Interviewer: The target is the DNA sulfur modification protein DndE from Actinomycetes.

Target sequence: MNIALTGKADLARDEIHERFPFKEKQQIVRLGLSYALRLGLEPTRGDDFGRAGDGQNMNVGSFDPSGELLALVRAFHPTAEDPAEVAETLMSLGLVRLAEDLRNSEVTRIADLLYSDDED

Starting minibinder: MIFRRLANLSRKELRRVRYFVKRVFDRFRRRFRPLLPNSDSGKDVDFEVAILILLRQILRAIDEALN

This is the structural model for those sequences.
Amino acid sequence: MNIALTGKADLARDEIHERFPFKEKQQIVRLGLSYALRLGLEPTRGDDFGRAGDGQNMNVGSFDPSGELLALVRAFHPTAEDPAEVAETLMSLGLVRLAEDLRNSEVTRIADLLYSDDED
Amino acid sequence: MIFRRLANLSRKELRRVRYFVKRVFDRFRRRFRPLLPNSDSGKDVDFEVAILILLRQILRAIDEALN
């Protein structure tokens, strides 16, 4: 069972990786998924979403070996017929959004972005 | 707005989401504990801290929605 990024999300992940010292690219993808959940992004593929499969392809068992990330996605979206597809969409949306927010900020650590005063 | 999805959930659904988020948070916190405060691995600490911050913020939002 595989999940895949869009080309835009792949570029966003690489942009983040160039700026911040992550050990593995999949750490950045997991962070993107979590960021999408934090922001409450809708798991919809709009006109400019792109094509899943143009970016990195990941085995679900390797990406989420404990099943905990997919359980989170299912909890947030309990009516989803395919939580892996929802997670796939959210990963790409979250990565693109995270890269945008980091690009618009001069933080040296991602944690500083997350602690910013744009909380409601 | 950021947690608009949570506002549409019933109290039972919110407790279910909280349960899973708390489980994931506790497991990541235990997994990353040697890397948090006083760790020498600066690069990995930034990643692990960021994920824990996100999960804690989600838990706070759920708790506020339940209150």

Designer: All structures and binding outcomes here are computed predictions, not measurements.

Interviewer: True or false: with V17P+L54I, the binder no longer binds as well as the starting design.

Designer: True, it is predicted to bind less well. Originally, V17 in binder helix 2 rests on target A75 and F76, while L54 in helix 3 sits among target L31, S34, Y35, R38 and L114. The variant has no reliable placement. Proline may disrupt the helix, or isoleucine's branching may fit poorly; the effects cannot be separated.

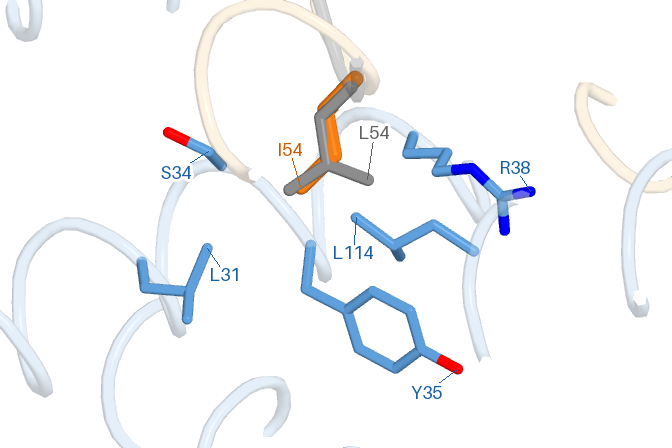
L54I beside target L31, S34, Y35, R38 and L114, with the old side chain gray, the new one orange and target residues blue. In every panel, a dashed line is a polar contact in that particular model; a bond that most other predictions lack is treated as absent in the text.

Interviewer: Does I2L damage the interface?

Designer: No, it is predicted to benefit binding. In binder helix 1, I2 only grazes target L39 and G40. Leucine packs against target R38 and G40 and forms a backbone hydrogen bond with L39, so its shape probably lets this end settle closer. I2L is carried forward.

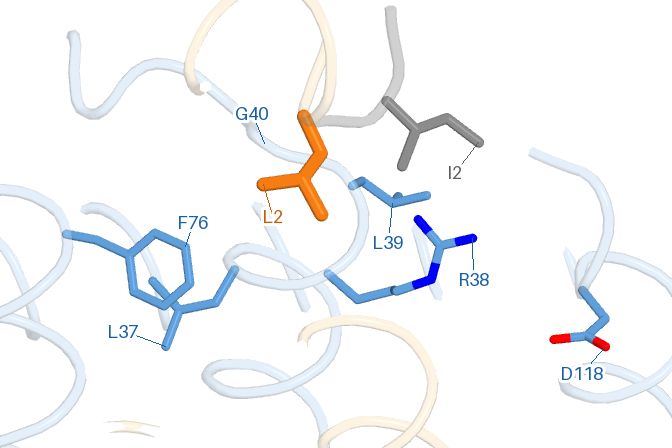
I2L with target R38, L39, G40 and F76.

Interviewer: What is the expected effect of Q57G?

Designer: Essentially none is expected. Q57, in binder helix 3, lies against target R38 and D118 and hydrogen-bonds to R38 and the backbone of L114. Glycine gives up nearly all of this, so these polar contacts may add little, perhaps because water is an equally good partner. Q57 stays.

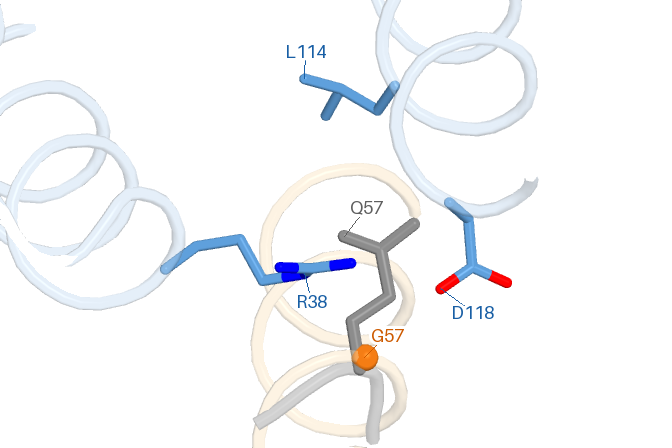
Q57G with target R38, L114 and D118.

Interviewer: If the binder carried V21M, would binding get stronger?

Designer: No, it is predicted to weaken greatly. V21 in binder helix 2 packs against target L72, and with methionine no dependable complex emerges. I infer that the space suits a compact side chain and a longer one crowds it.

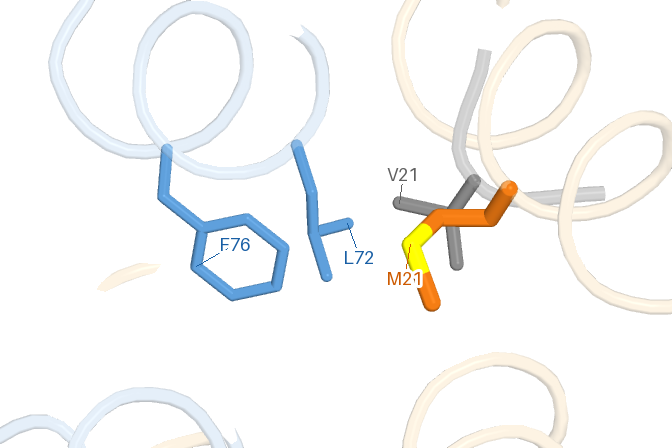
V21M with target L72 and F76.

Interviewer: Determine whether binding rises after F47W+I53T.

Designer: No, predicted binding falls sharply. Both sit in binder helix 3, F47 against target F22, Q27 and R30, and I53 against target A111, L114 and Y115. The variant cannot be placed with confidence. Tryptophan could be too bulky, or threonine too small and polar for its hydrophobic neighbours, or both.

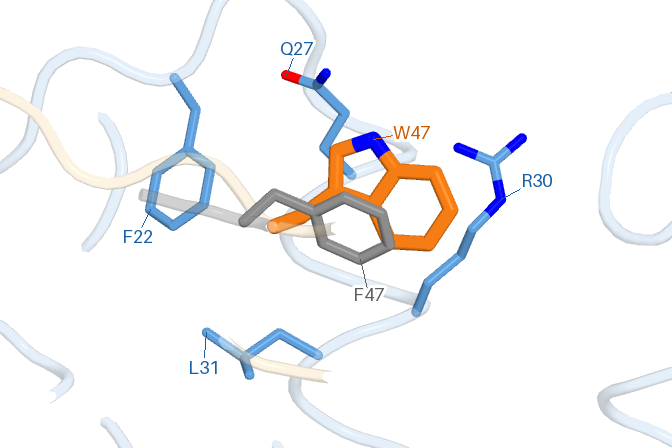
F47W with target F22, Q27, R30 and L31.

Interviewer: Would the F3R variant bind better or worse than the best design so far?

Designer: Better, by prediction. Neither residue keeps a steady hold on the target from this spot in binder helix 1. Elsewhere, binder F20 gains target L72, while binder R5 loses a hydrogen bond to the backbone of target F76. The contacts don't explain the improvement. F3R is kept.

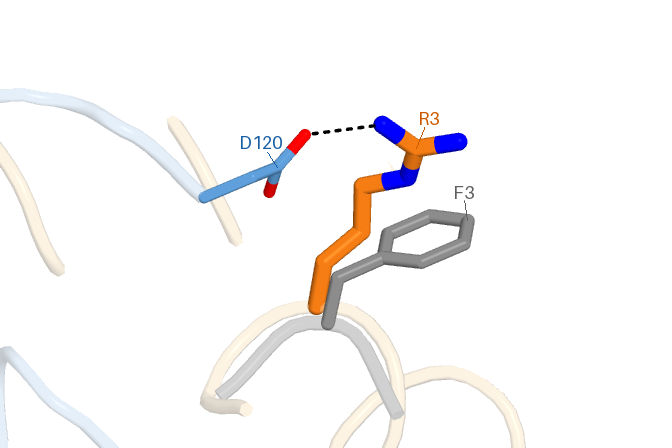
F3R with target D120.

Interviewer: True or false: with I58T, the binder no longer binds as well as the best design so far.

Designer: True, predicted binding is weaker. I58 in binder helix 3 packs against target L37, R38 and F76, whereas threonine reaches only F76. A shorter side chain with a hydroxyl probably covers this largely hydrophobic patch less well.

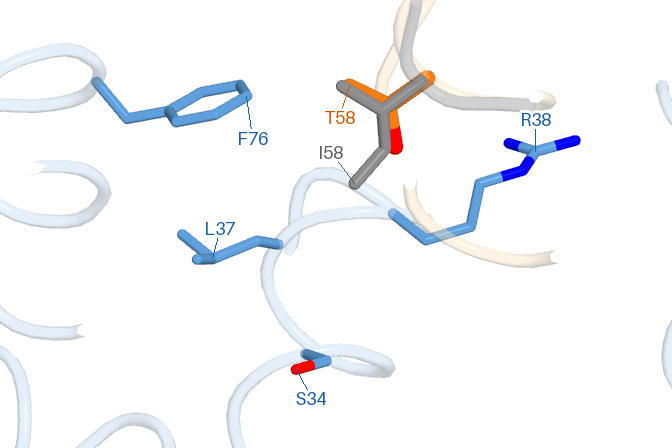
I58T with target L37, R38 and F76.

Interviewer: Can you tell me whether F47M+Q57P damages the interface?

Designer: Yes, binding is predicted to suffer badly. In the best design so far, binder F47 lies against target F20, F22 and I110; methionine meets Q27 and R30 instead. Binder P57 still touches target R38 but lacks glutamine's hydrogen bonds. Since glycine is tolerated there, those bonds are an unlikely explanation. Proline distorting helix 3 or the missing aromatic ring is more plausible, but neither is isolated.

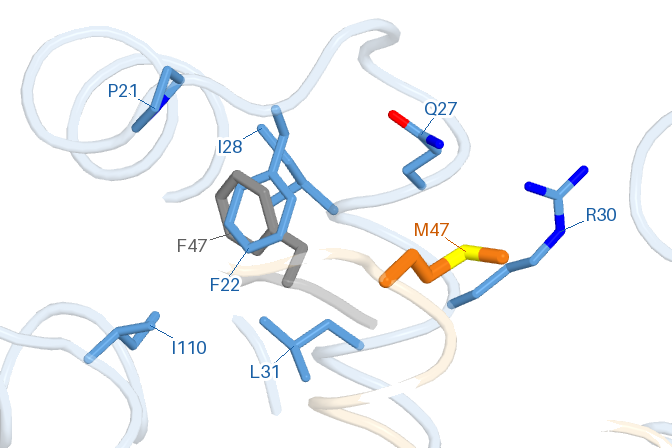
F47M with target F22, Q27, R30 and I110.

Interviewer: In short, what should L2F do to binding?

Designer: It is expected to diminish it. Binder L2 now packs against target R38 and F76. Phenylalanine keeps these and the backbone bond to target L39, and adds packing on L39 and G40. Farther off, binder R23 loses its salt bridge with target E68. The ring may nudge the binder out of position, though the local contacts don't account for the decline.

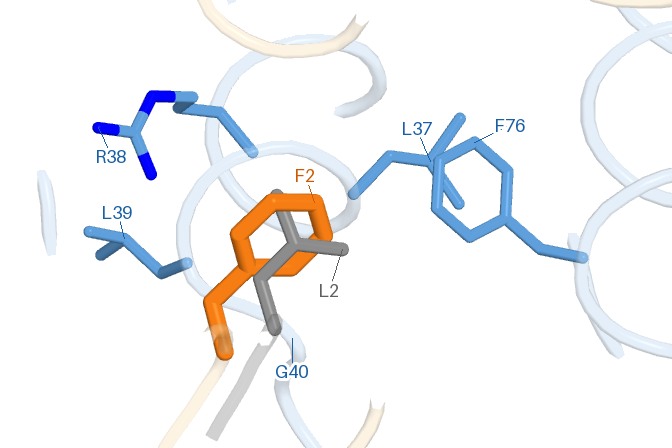
L2F with target R38, L39, G40 and F76.

Interviewer: Would carrying L54H make the binder hold more tightly?

Designer: No, its predicted hold is far weaker. Histidine keeps binder L54's neighbours, target S34, Y35, R38 and L114, adds L31 and hydrogen-bonds to S34. But the binder shifts, and its V17 leaves target A75 and F76. A rigid, polar ring probably suits this pocket poorly, and the new bond doesn't compensate.

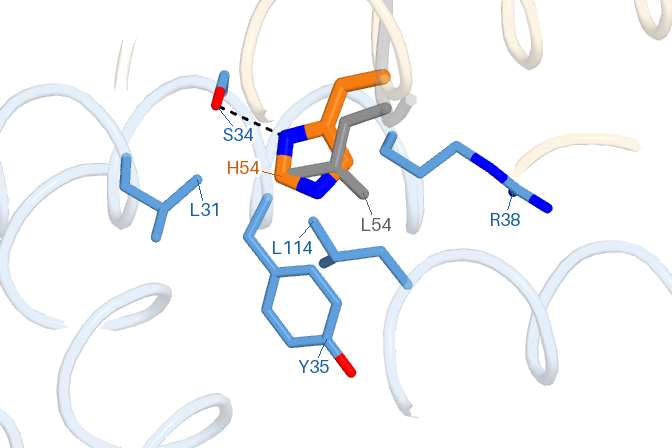
L54H with target L31, S34, Y35, R38 and L114.

Interviewer: Determine whether L6F raises binding.

Designer: No, the prediction stays flat. L6 in binder helix 1 only brushes target F76, and phenylalanine packs against it. The added contact brings no clear benefit, perhaps because it lies at the rim. L6 stays.

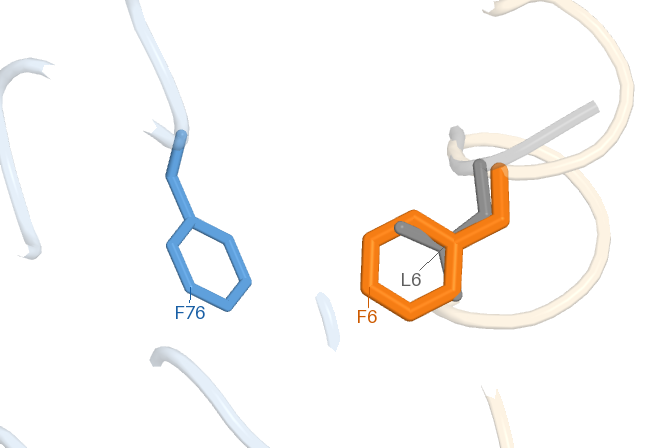
L6F with target F76.

Interviewer: Would V24I bind better or worse than the best design so far?

Designer: It is predicted to bind better. V24 in binder helix 2 touches target E68, and isoleucine also reaches L69 and L72. Its extra carbon probably fills hydrophobic space while preserving valine's branched shape. Binder L9 and E13 also pick up target P78. V24I is carried forward.

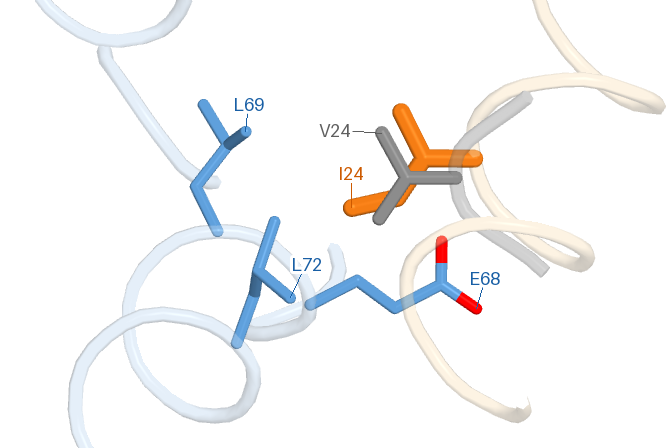
V24I with target E68, L69 and L72.

Interviewer: True or false: with K43R+D46E, the binder no longer binds as well as the best design so far.

Designer: False, it binds better in the prediction. Both edits preserve charge in the binder loop before helix 3. R43 rests on target P21 as lysine does. D46 touches target R109, whereas the longer E46 lies against target F20, P21, F22 and I110 and hydrogen-bonds to the I110 backbone. That reach may help, but neither edit is tested alone. Both are kept.

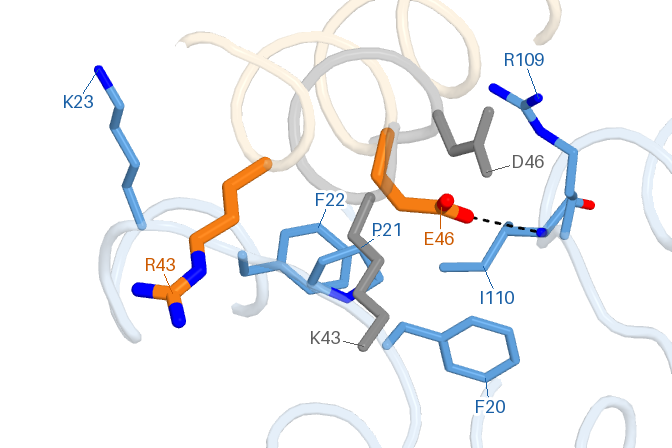
K43R+D46E with target F20, P21, F22, R109 and I110.

Interviewer: Does E64R harm the interface?

Designer: No, binding is expected to hold. E64, late in binder helix 3, has no stable target partner, and arginine only skims target D120. The opposite charges are probably too loosely paired to matter. E64 stays.

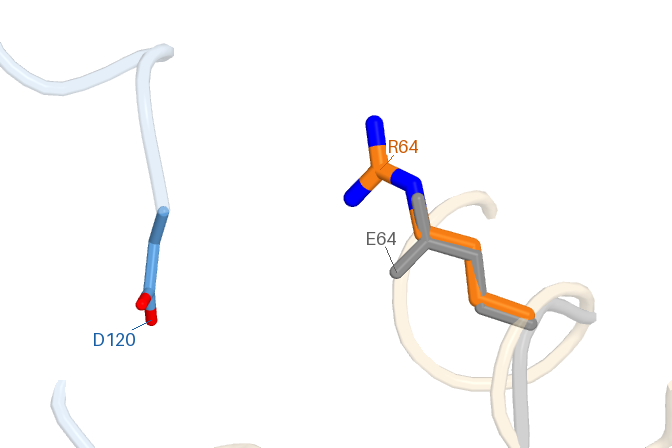
E64R with target D120.

Interviewer: What effect is expected from L2N+L9I?

Designer: A large drop in predicted binding. Binder N2 retains the backbone bond to target L39 but loses leucine's packing on R38, G40 and F76. In the loop after binder helix 1, I9 loses the contact L9 makes with target P78. Lost hydrophobic packing is a plausible cause, though the share of each edit is unknown.

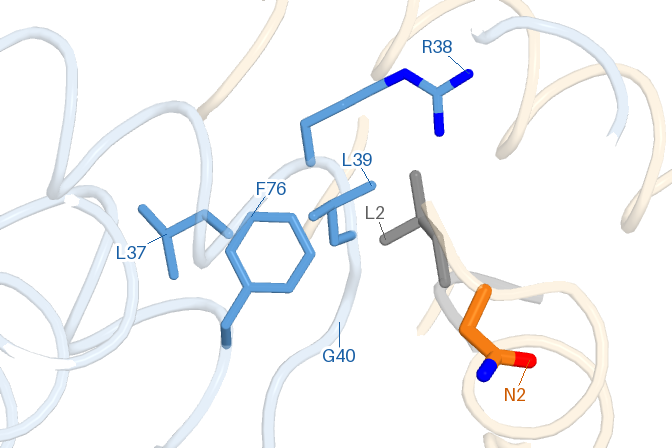
L2N with target R38, L39, G40 and F76.

Interviewer: If the binder carried M1S+A50L, would binding get stronger?

Designer: Yes, it is predicted to strengthen. At the binder's tip, serine largely gives up methionine's packing on target G40 and L41. In helix 3, A50 touches only target L31, while leucine also reaches F22, I110, A111 and L114. Binder R60 gains a salt bridge with target D118. Filling that hydrophobic hollow is a plausible reason, but the edits come together, and both are kept.

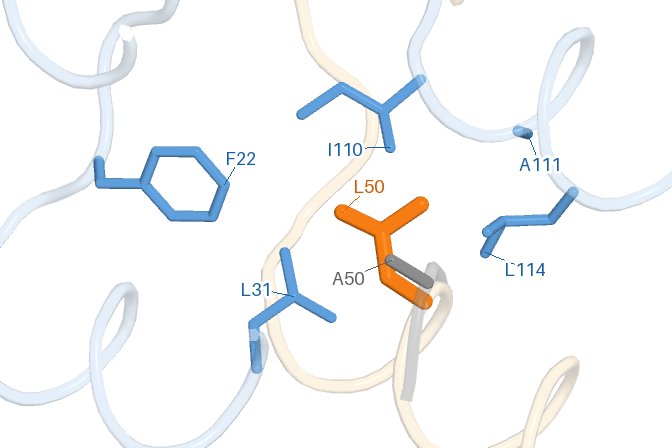
A50L with target F22, L31, I110, A111 and L114.

Interviewer: Determine whether binding rises after V17A.

Designer: No, it is predicted to stay level. Binder V17 covers target A75 and F76, and alanine keeps only F76. Nearby, binder V21 gains target L72 and F76, which may make up the difference. V17 stays.

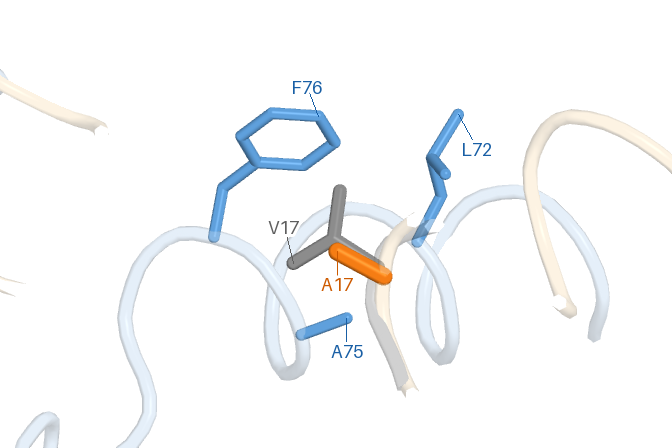
V17A with target L72, A75 and F76.

Interviewer: Which design comes out best overall?

Designer: The one carrying M1S+I2L+F3R+V24I+K43R+D46E+A50L. It is predicted to bind far better than the start, with a confidently modelled interface.

Final sequence: SLRRRLANLSRKELRRVRYFVKRIFDRFRRRFRPLLPNSDSGRDVEFEVLILILLRQILRAIDEALN

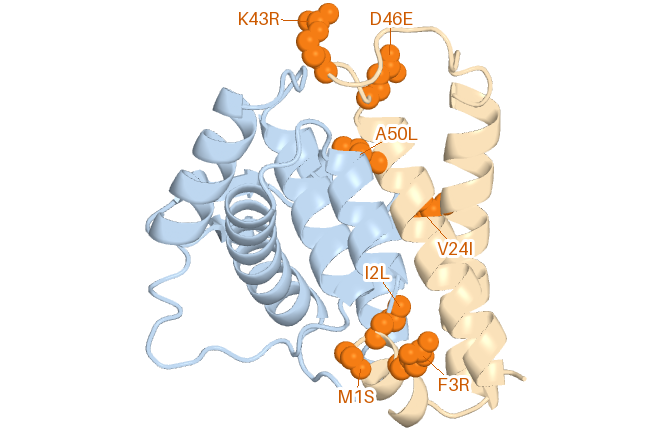
The final complex, with the target pale blue, the binder pale orange and side chains that differ from the start as orange spheres.

Interviewer: What does this target want from a binder?

Designer: The predictions favor well-fitted hydrophobic side chains along binder helix 3. Leucine at 54 sits against target S34, Y35, R38 and L114, and isoleucine at 58 against L37 and R38; a polar replacement does worse at either. F47, L50 and I53 cover the patch around target F22, L31, A111 and L114, although the evidence for each comes from paired edits.

On binder helix 2, they favor compact valine at 21 and isoleucine at 24, near target L72 and E68, with R23 and R27 forming salt bridges to E68. In helix 1, they favor leucine at 2, beside target R38 and F76, and arginine over phenylalanine at 3. The loop does better with R43 and E46 together. Binder positions 6, 17, 57 and 64 each tolerate a substitution.

They argue against extra bulk at binder positions 2 and 21 and polar groups at 54 and 58, and, less directly, against proline within the helices. An added contact or hydrogen bond does not by itself mean stronger predicted binding.